# Nanobody edits against a Spirochaeta thermophila nucleotidyltransferase domain

The target is a putative nucleotidyltransferase domain protein from Spirochaeta thermophila.

Target sequence: MHGKGRRSFPFDSGGAIPEDEVKPLIGKLIREHLGENGLHPERILLFGSRARGDSSKGSDWDILVIVRERLSIQEKRRISRELRRVFAGKLIPVDILVKTAEELPSYESLPGSITREALHRGVPL

Starting nanobody, numbered sequentially along the chain: QVQLQESGGGLVQAGESLRLSCAASGGTSSIDVMGWFRQAPGKEREFVASIWVDDDYTYAMDFVKGRFTISRDNSKNTLYLQMNSLKPEDTAVYYCAARDRSRYYSGRFGYDYWGQGTQVTVSS

Modelled complex:
């Protein structure tokens, strides 16, 4: 086994990035990816168990990314996939939701939606 | 149709400042974002900063934050990059880029129009 690009053993290495280093890294990498692709983040929010502080070691990092651009559903899915790839090589299990600023008001009227919960209880990254 | 021309590059000493300009011409009324990229020898092109045309919302990468300022002059269709406290690692060809009101992204760059580039060289 070698650490040259293609081969990775996330589970074999057993090493996780310390949690206090993971939050700033997530924000940084998302902003870099978005900026490189001409997308403009309005907000980046951590939510779920990692935001509440009651996560287990293997818990996903639940992230809401809000961009200024108008996006189709297909574009939102593609951007989410690209962002997940950024973290795959770093052993950070992320679950990323991508929304646009223009659609946020519609979620204020949907009690129980994951997006509304993230907007109200999320922690800025 | 949209044409971008950079200027203002040159040779400077570390710690000095330069201001890059990018003149835009042609059918520019549909441009929603303008930005600066750079490419150092042997490296991939990298994003530096962008500005949203309608409200002048700006974004800059962390490696230039606090040193580089993007701005534009709407009356002249000109984009600027003020580069202060220059370092040798800022040495690169700097490119102006613009996005036509677009929901299309190519995975790396979503900009439709590119200038020819202007060389910035920072000596120690």
């Amino acid at each position: 086994m070698h650490g040259k690009g293609r081969r990775s053993f996330p589970f074999d290495s057993g090493g996780a990035i310390p949690e206090d280093e993971v939050k700033p890294l997530i924000g940084k990498l998302i902003r870099e990816h978005l900026g490189e692709n001409g997308l403009h983040p309005e907000r980046i929010l951590l939510f779920g168990s990692r935001a509440r502080g009651d996560s287990s070691k293997g818990s996903d990092w639940d992230i809401l990314v809000i961009v200024r651009e108008r996006l189709s559903i297909q574009e939102k899915r593609r951007i989410s996939r690209e962002l997940r790839r950024v973290f795959a090589g770093k052993l950070i299990p992320v679950d990323i939701l991508v929304k646009t600023a223009e659609e946020l008001p519609s979620y204020e009227s949907l009690p129980g939606s994951i997006t509304r919960e993230a907007l109200h209880r999320g922690v800025p990254l | 149709q949209v044409q971008l021309q950079e200027s203002g590059g040159g040779l400077v000493q570390a710690g000095e400042s330069l201001r890059l300009s990018c003149a835009a011409s042609g059918g520019t009324s549909s441009i929603d974002v303008m930005g600066w990229f750079r490419q150092a020898p042997g490296k991939e092109r990298e994003f530096v900063a962008s500005i949203w045309v309608d409200d002048d919302y700006t974004y800059a990468m962390d490696f230039v934050k606090g040193r580089f300022t993007i701005s534009r002059d709407n009356s002249k269709n000109t984009l600027y990059l003020q580069m202060n406290s220059l370092k040798p690692e800022d040495t690169a060809v700097y490119y102006c880029a613009a996005r036509d009101r677009s929901r299309y992204y190519s995975g790396r760059f979503g900009y439709d129009y590119w200038g020819q580039g202007t060389q910035v060289t920072v000596s120690s």

All structures and outcomes here are computed predictions, with no laboratory measurement behind them.

## R103W/G107S/Y111A

The complex formed with R103W/G107S/Y111A is predicted to be looser than with the starting design, which remains the current lead. All three edits lie in CDR3. Neither design settles into a reliable pose, so contacts cannot explain the decline.

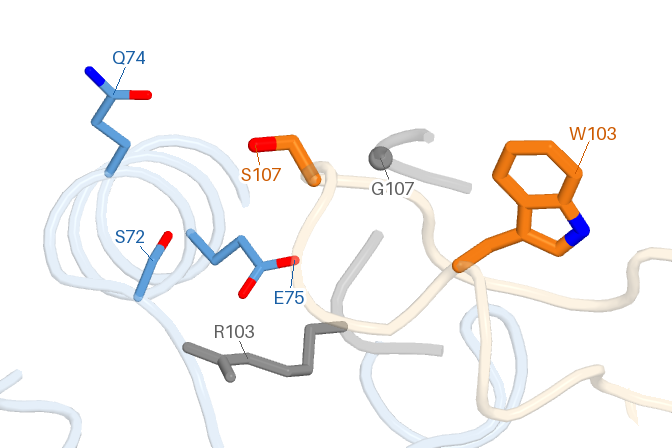
G107S and R103W near target S72, Q74 and E75, with the old binder overlaid on the new pose, old side chains in gray, new ones in orange and target residues in blue. In every panel, a dashed line is a polar contact in that particular model; only those that persist from model to model count as bonds in the text.

## Y59L/Y104G/Y111K

The binder with Y59L/Y104G/Y111K is a weaker predicted hit than the current lead and is set aside. It removes aromatic rings from CDR2 and CDR3, but its placement on the target is still uncertain, and no single edit can be blamed.

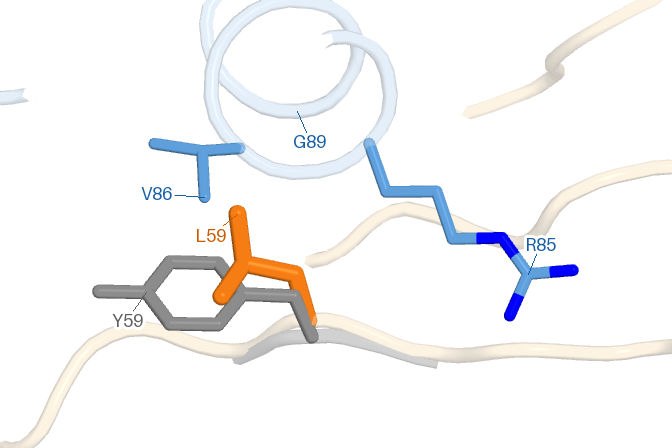
Y59L near target R85, V86 and G89, with the old binder overlaid on the new pose.

## Y111W

The Y111W variant's predicted affinity is far higher than that of the current lead, which it replaces. A defined pose now emerges. In CDR3, W111 hydrogen-bonds to the backbone of target G35 and rests against target G38, where a helix gives way to a loop. Glycines leave the backbone exposed, and tryptophan probably suits this spot because it combines a broad, flat face with a hydrogen-bond donor.

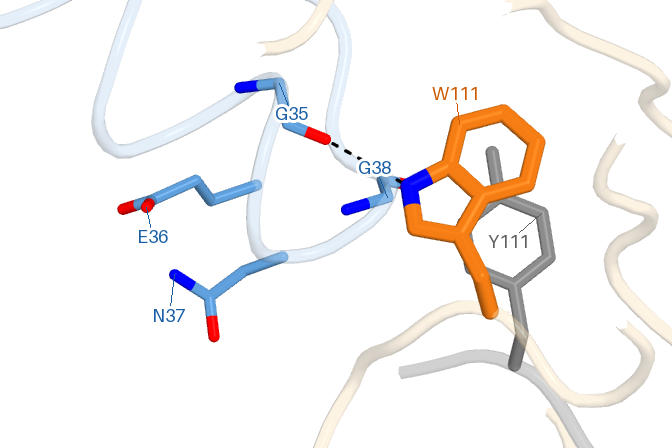
Y111W beside target G35, E36, N37 and G38.

## S50Y

With S50Y, the target is expected to be held much more weakly, so serine stays. In the current lead, S50 of CDR2 hydrogen-bonds to target H40. With tyrosine there, the model can no longer place the binder reliably. Tyrosine also has a hydroxyl, but at the far end of a ring that is probably too large for the site.

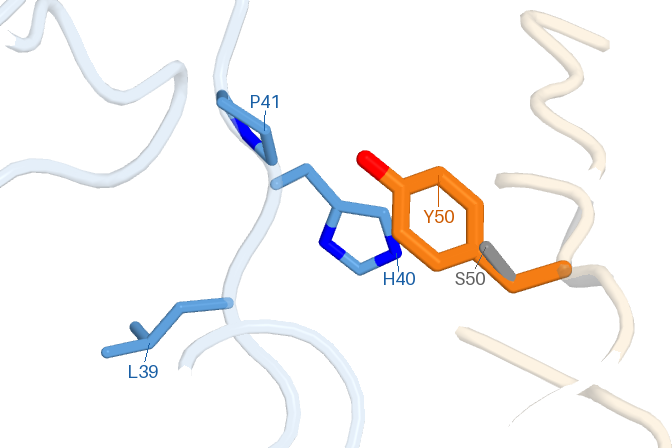
S50Y overlaid on the earlier pose, near target L39, H40 and P41.

## S50A/G107Y/G110T

For the S50A/G107Y/G110T variant, predicted affinity declines sharply, and the current lead stands. The defined pose is lost. Alanine lacks the hydroxyl that S50 offers target H40. In CDR3, the backbone of G107 had hydrogen-bonded to target R78, and that of G110 to the backbone of target N37. Replacing these glycines may restrict the loop's shape, though any of the edits could be responsible.

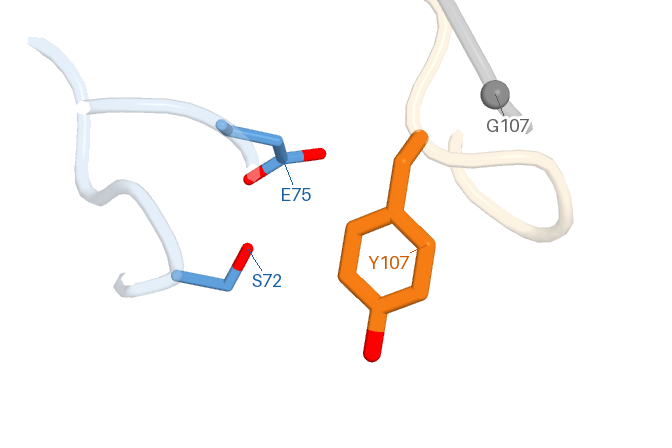
G107Y overlaid on the earlier pose, near target S72 and E75.

## Y57G

Given Y57G, the variant is expected to fall short of the current lead in binding, and it is dropped. Y57 in CDR2 lies against target R68, whereas glycine hardly reaches it. An aromatic ring makes a good partner for arginine's flat, charged head and long stem, so losing that surface plausibly accounts for the decline.

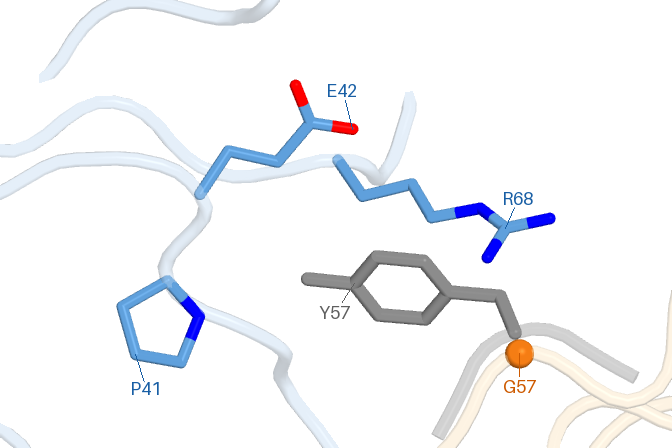
Y57G near target P41, E42 and R68.

## Y104G/R108I/G110S

The complex formed with Y104G/R108I/G110S is predicted to be about as tight as with the current lead, which is kept. Within CDR3, G104 gives up the tyrosine's contact with target E69, and S110 only brushes target N37 where glycine made a backbone hydrogen bond. In exchange, I108 packs against target R78, which R108 merely grazed, and binder F109 picks up target E69. The gains and losses may simply cancel.

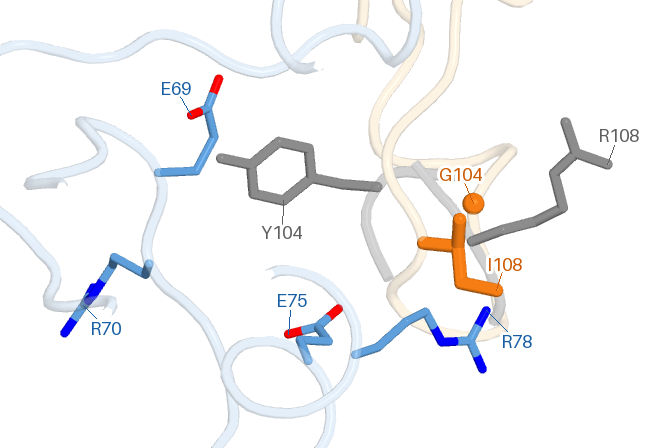
Y104G and R108I near target E69, R70, E75 and R78.

## Y104R

The binder with Y104R is a stronger predicted hit and becomes the current lead. Y104 leaned on target E69. Arginine instead forms a salt bridge with target E75, on a helix, and a hydrogen bond to the backbone of target R70, in the preceding loop. A long, positive side chain with several donors appears to suit this acidic patch better than a neutral ring.

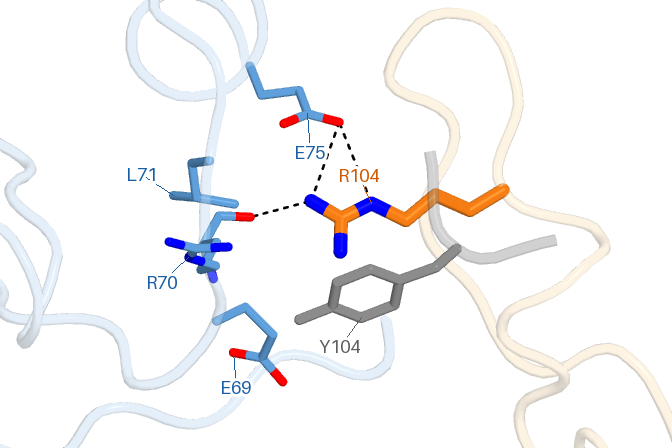
Y104R among target E69, R70, L71 and E75.

## S50L

The S50L variant's affinity appears far lower in the prediction than that of the current lead, and the edit is rejected. Leucine cannot reproduce the hydrogen bond from S50 to target H40, and no dependable pose remains. Taken with S50Y, this suggests that the position needs a small polar side chain.

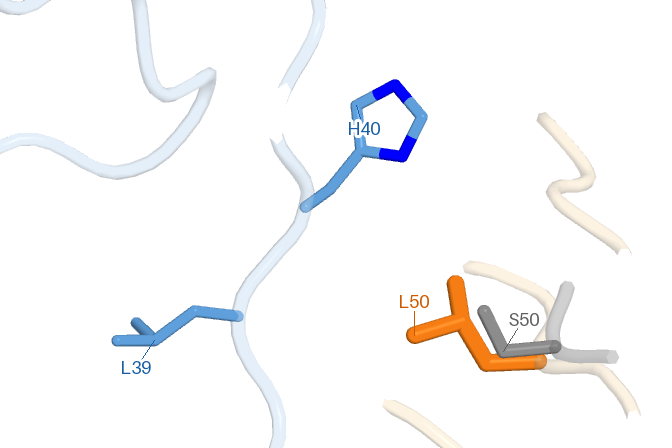
S50L beside target L39 and H40.

## W111L

Should W111L be adopted, the predicted hold on the target would be far weaker, so tryptophan stays. Leucine has neither the donor that bonds to the backbone of target G35 nor the flat ring that covers target G38, and the pose becomes uncertain again. Hydrophobicity alone seems insufficient. Since the original tyrosine also gave no clear pose, the indole's particular size and geometry probably matter.

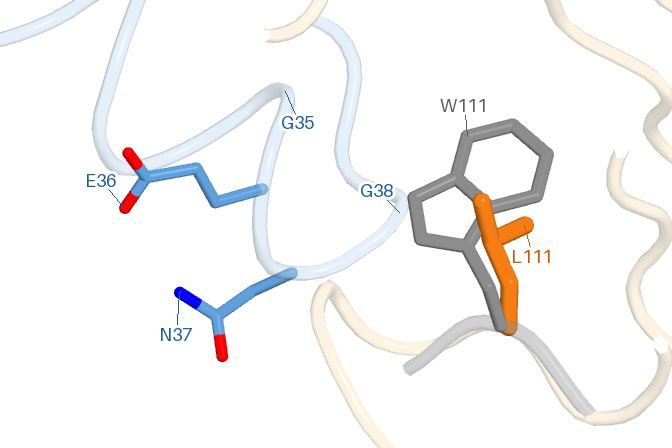
W111L overlaid on the earlier pose, near target G35, E36, N37 and G38.

## W52N

For the W52N variant, predicted affinity drops steeply, and the current lead is unchanged. W52 in CDR2 spans target H40, R68 and E69, while asparagine only skims H40. Binder Y57 gains contact with target H40, but CDR3 suffers: R99 stops packing against target E69, and G110 loses its backbone bond to target N37. In this setting, the large ring seems to support contacts beyond its own.

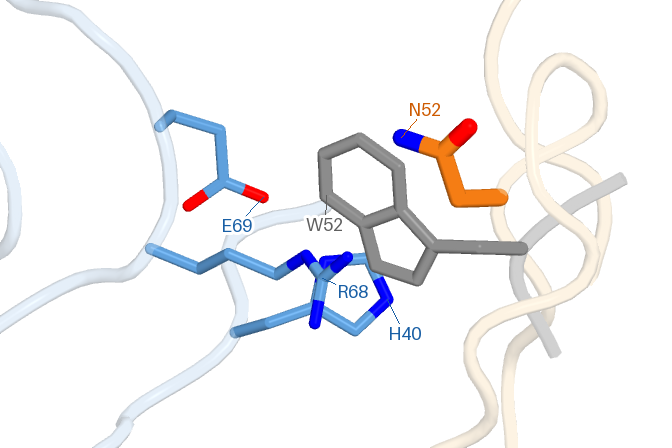
W52N near target H40, R68 and E69.

## V33L/W52S/G107H

Given V33L/W52S/G107H, the variant is expected to bind far less well than the current lead and is not kept. In CDR1, L33 adds target G38 to the H40 contact that valine made. However, S52 keeps only faint contact with target H40 and R68, and H107, like the glycine at this stage, scarcely meets target R78.

Elsewhere, binder Y57 gains packing against target H40, and binder F109 against target R78 and I79. Binder R99 loses its salt bridge and packing with target E69, and binder R104 its bond to the backbone of target R70. The pattern resembles W52N, making the missing tryptophan a plausible but unproven cause.

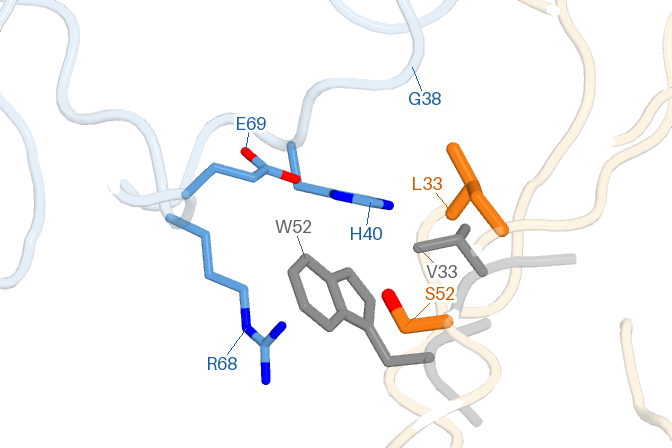
W52S and V33L near target G38, H40, R68 and E69.

## W52N/Y59H/R108F

The complex formed with W52N/Y59H/R108F is predicted to be tighter, and this variant becomes the current lead. In CDR2, H59 preserves the tyrosine's packing against target R31, H40 and P41 and adds a hydrogen bond to the R31 backbone. In CDR3, F108 lies against target R78, replacing an arginine that hardly touched it and may have been repelled by the like charge.

N52 makes only slight contact with target H40 and E69, while binder Y57 again takes up H40. Binder R99 trades its salt bridge and packing with target E69 for a bond to the backbone of target N37, and framework residue F37 leaves target E36.

Because W52N alone is strongly unfavorable in the prediction, Y59H, R108F or both apparently compensate for it or change what position 52 needs. Their contributions cannot be separated.

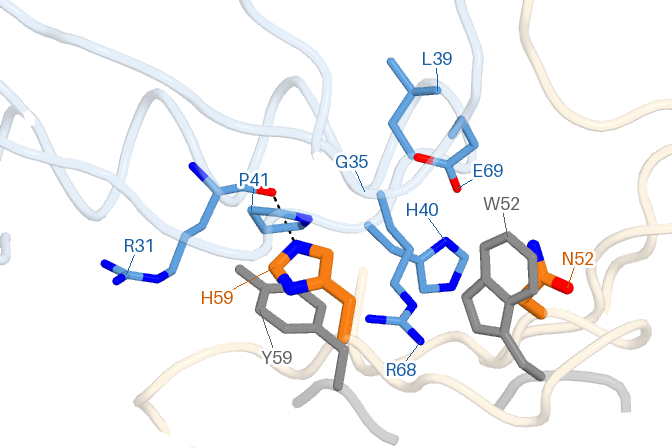
Y59H and W52N near target R31, H40, P41, R68 and E69.

## D56G

The binder with D56G is a predicted hit comparable to the current lead, which keeps its aspartate. Neither residue makes lasting contact with the target from this CDR2 position, which probably explains the tolerance.

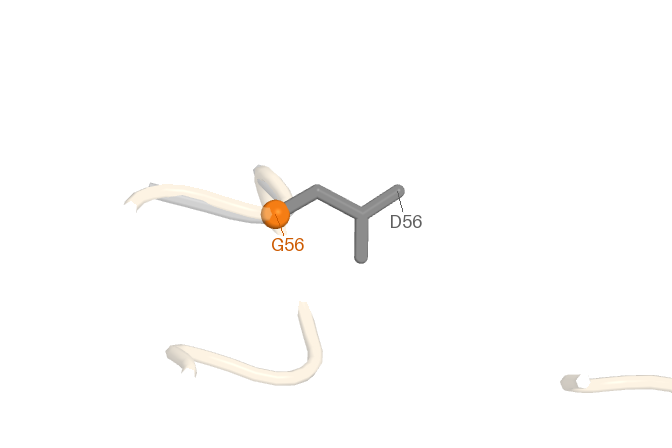
D56G, with no target residue close enough to be drawn.

## S50N/N52Y/Y57F

The S50N/N52Y/Y57F variant's computed affinity is far lower than that of the current lead, and it is discarded. Y52 restores packing against target H40, R68 and E69 and hydrogen-bonds to E69, while F57 keeps the tyrosine's contacts with target H40 and R68. Binder F37, R99 and G110 also recover their earlier links to target E36, E69 and N37, respectively.

Against that, N50 fails to keep serine's bond to target H40. Binder V33 also loses target H40, and binder H59 and R99 lose their bonds to the backbone of target R31 and N37. S50N is a reasonable suspect, given the other replacements of that serine, but it is not tested alone.

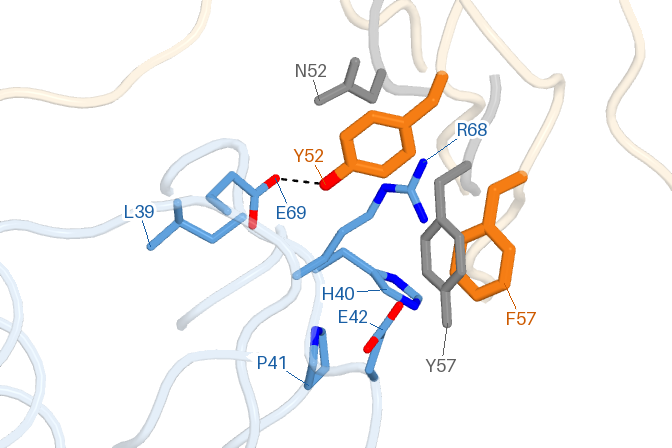
N52Y and Y57F near target H40, P41, R68 and E69.

## D55S/Y57P/R104K

With D55S/Y57P/R104K, the target is expected to be held more weakly, so the current lead is retained. In CDR2, S55 loses the aspartate's salt bridge to target R68, and P57 still meets R68 but no longer target H40. K104 keeps the positive charge yet holds neither target E75 nor the R70 backbone, perhaps because it lacks arginine's reach and spread of donors. Each loss could contribute.

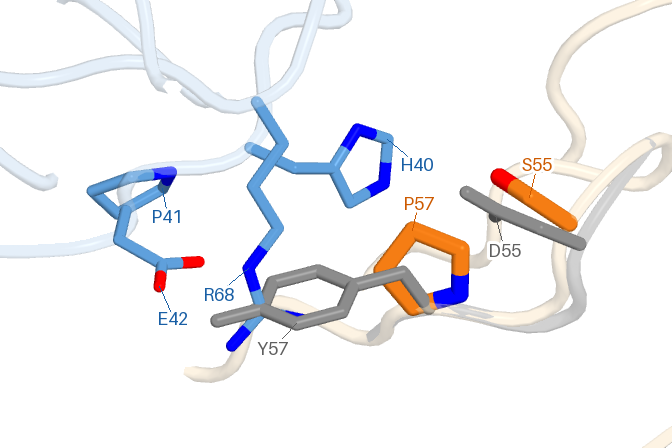
Y57P and D55S near target H40, P41, E42 and R68.

## The resulting design

The best design carries W52N/Y59H/Y104R/R108F/Y111W. It has a confidently modelled interface and is predicted to bind far better than the starting nanobody.

Final sequence: QVQLQESGGGLVQAGESLRLSCAASGGTSSIDVMGWFRQAPGKEREFVASINVDDDYTHAMDFVKGRFTISRDNSKNTLYLQMNSLKPEDTAVYYCAARDRSRRYSGFFGWDYWGQGTQVTVSS

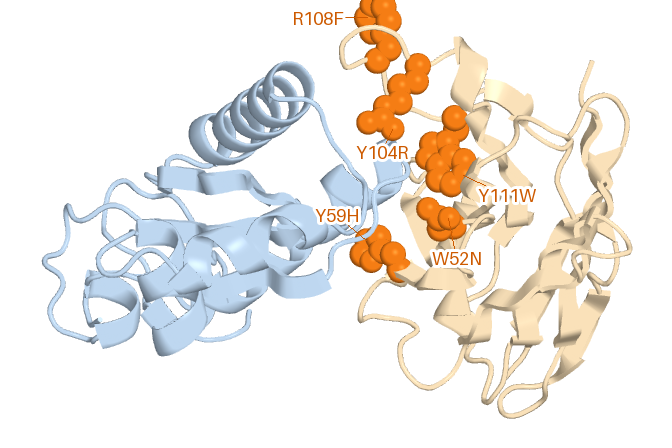
The whole final complex, with the target in pale blue, the binder in pale orange and side chains that differ from the start as orange spheres.

## What the predictions favor

The predictions favor a binder that engages the target's helix end and loop from G35 to P41. The best-supported choices are tryptophan at binder position 111, covering target G38 and bonding to the G35 and E36 backbone, and serine at 50, bonding to target H40. Binder V33 and H59 also pack against H40, with H59 adding a bond to the target R31 backbone, while binder R99 bonds to the backbone of target N37 and G38. Framework residues F47 and M61 rest on the target helix running from K28 to G35.

The target's charged patches appear to want complementary charges and rings. Arginine at binder position 104 pairs with target E75, while binder D55 and an aromatic at 57 meet target R68. Binder F108 and the G107 backbone engage target R78, and binder F109 packs among target N37, L39, L71, E75 and I79. Of these positions, only 57 and 104 are tested by single edits.

The predictions argue against replacing binder S50 or W111 and against stripping the ring from position 57. A small residue at 52 fares well only alongside H59 and F108, and lysine at 104 does not reproduce arginine's contacts. Position 56, which tolerates glycine, looks the most open to change.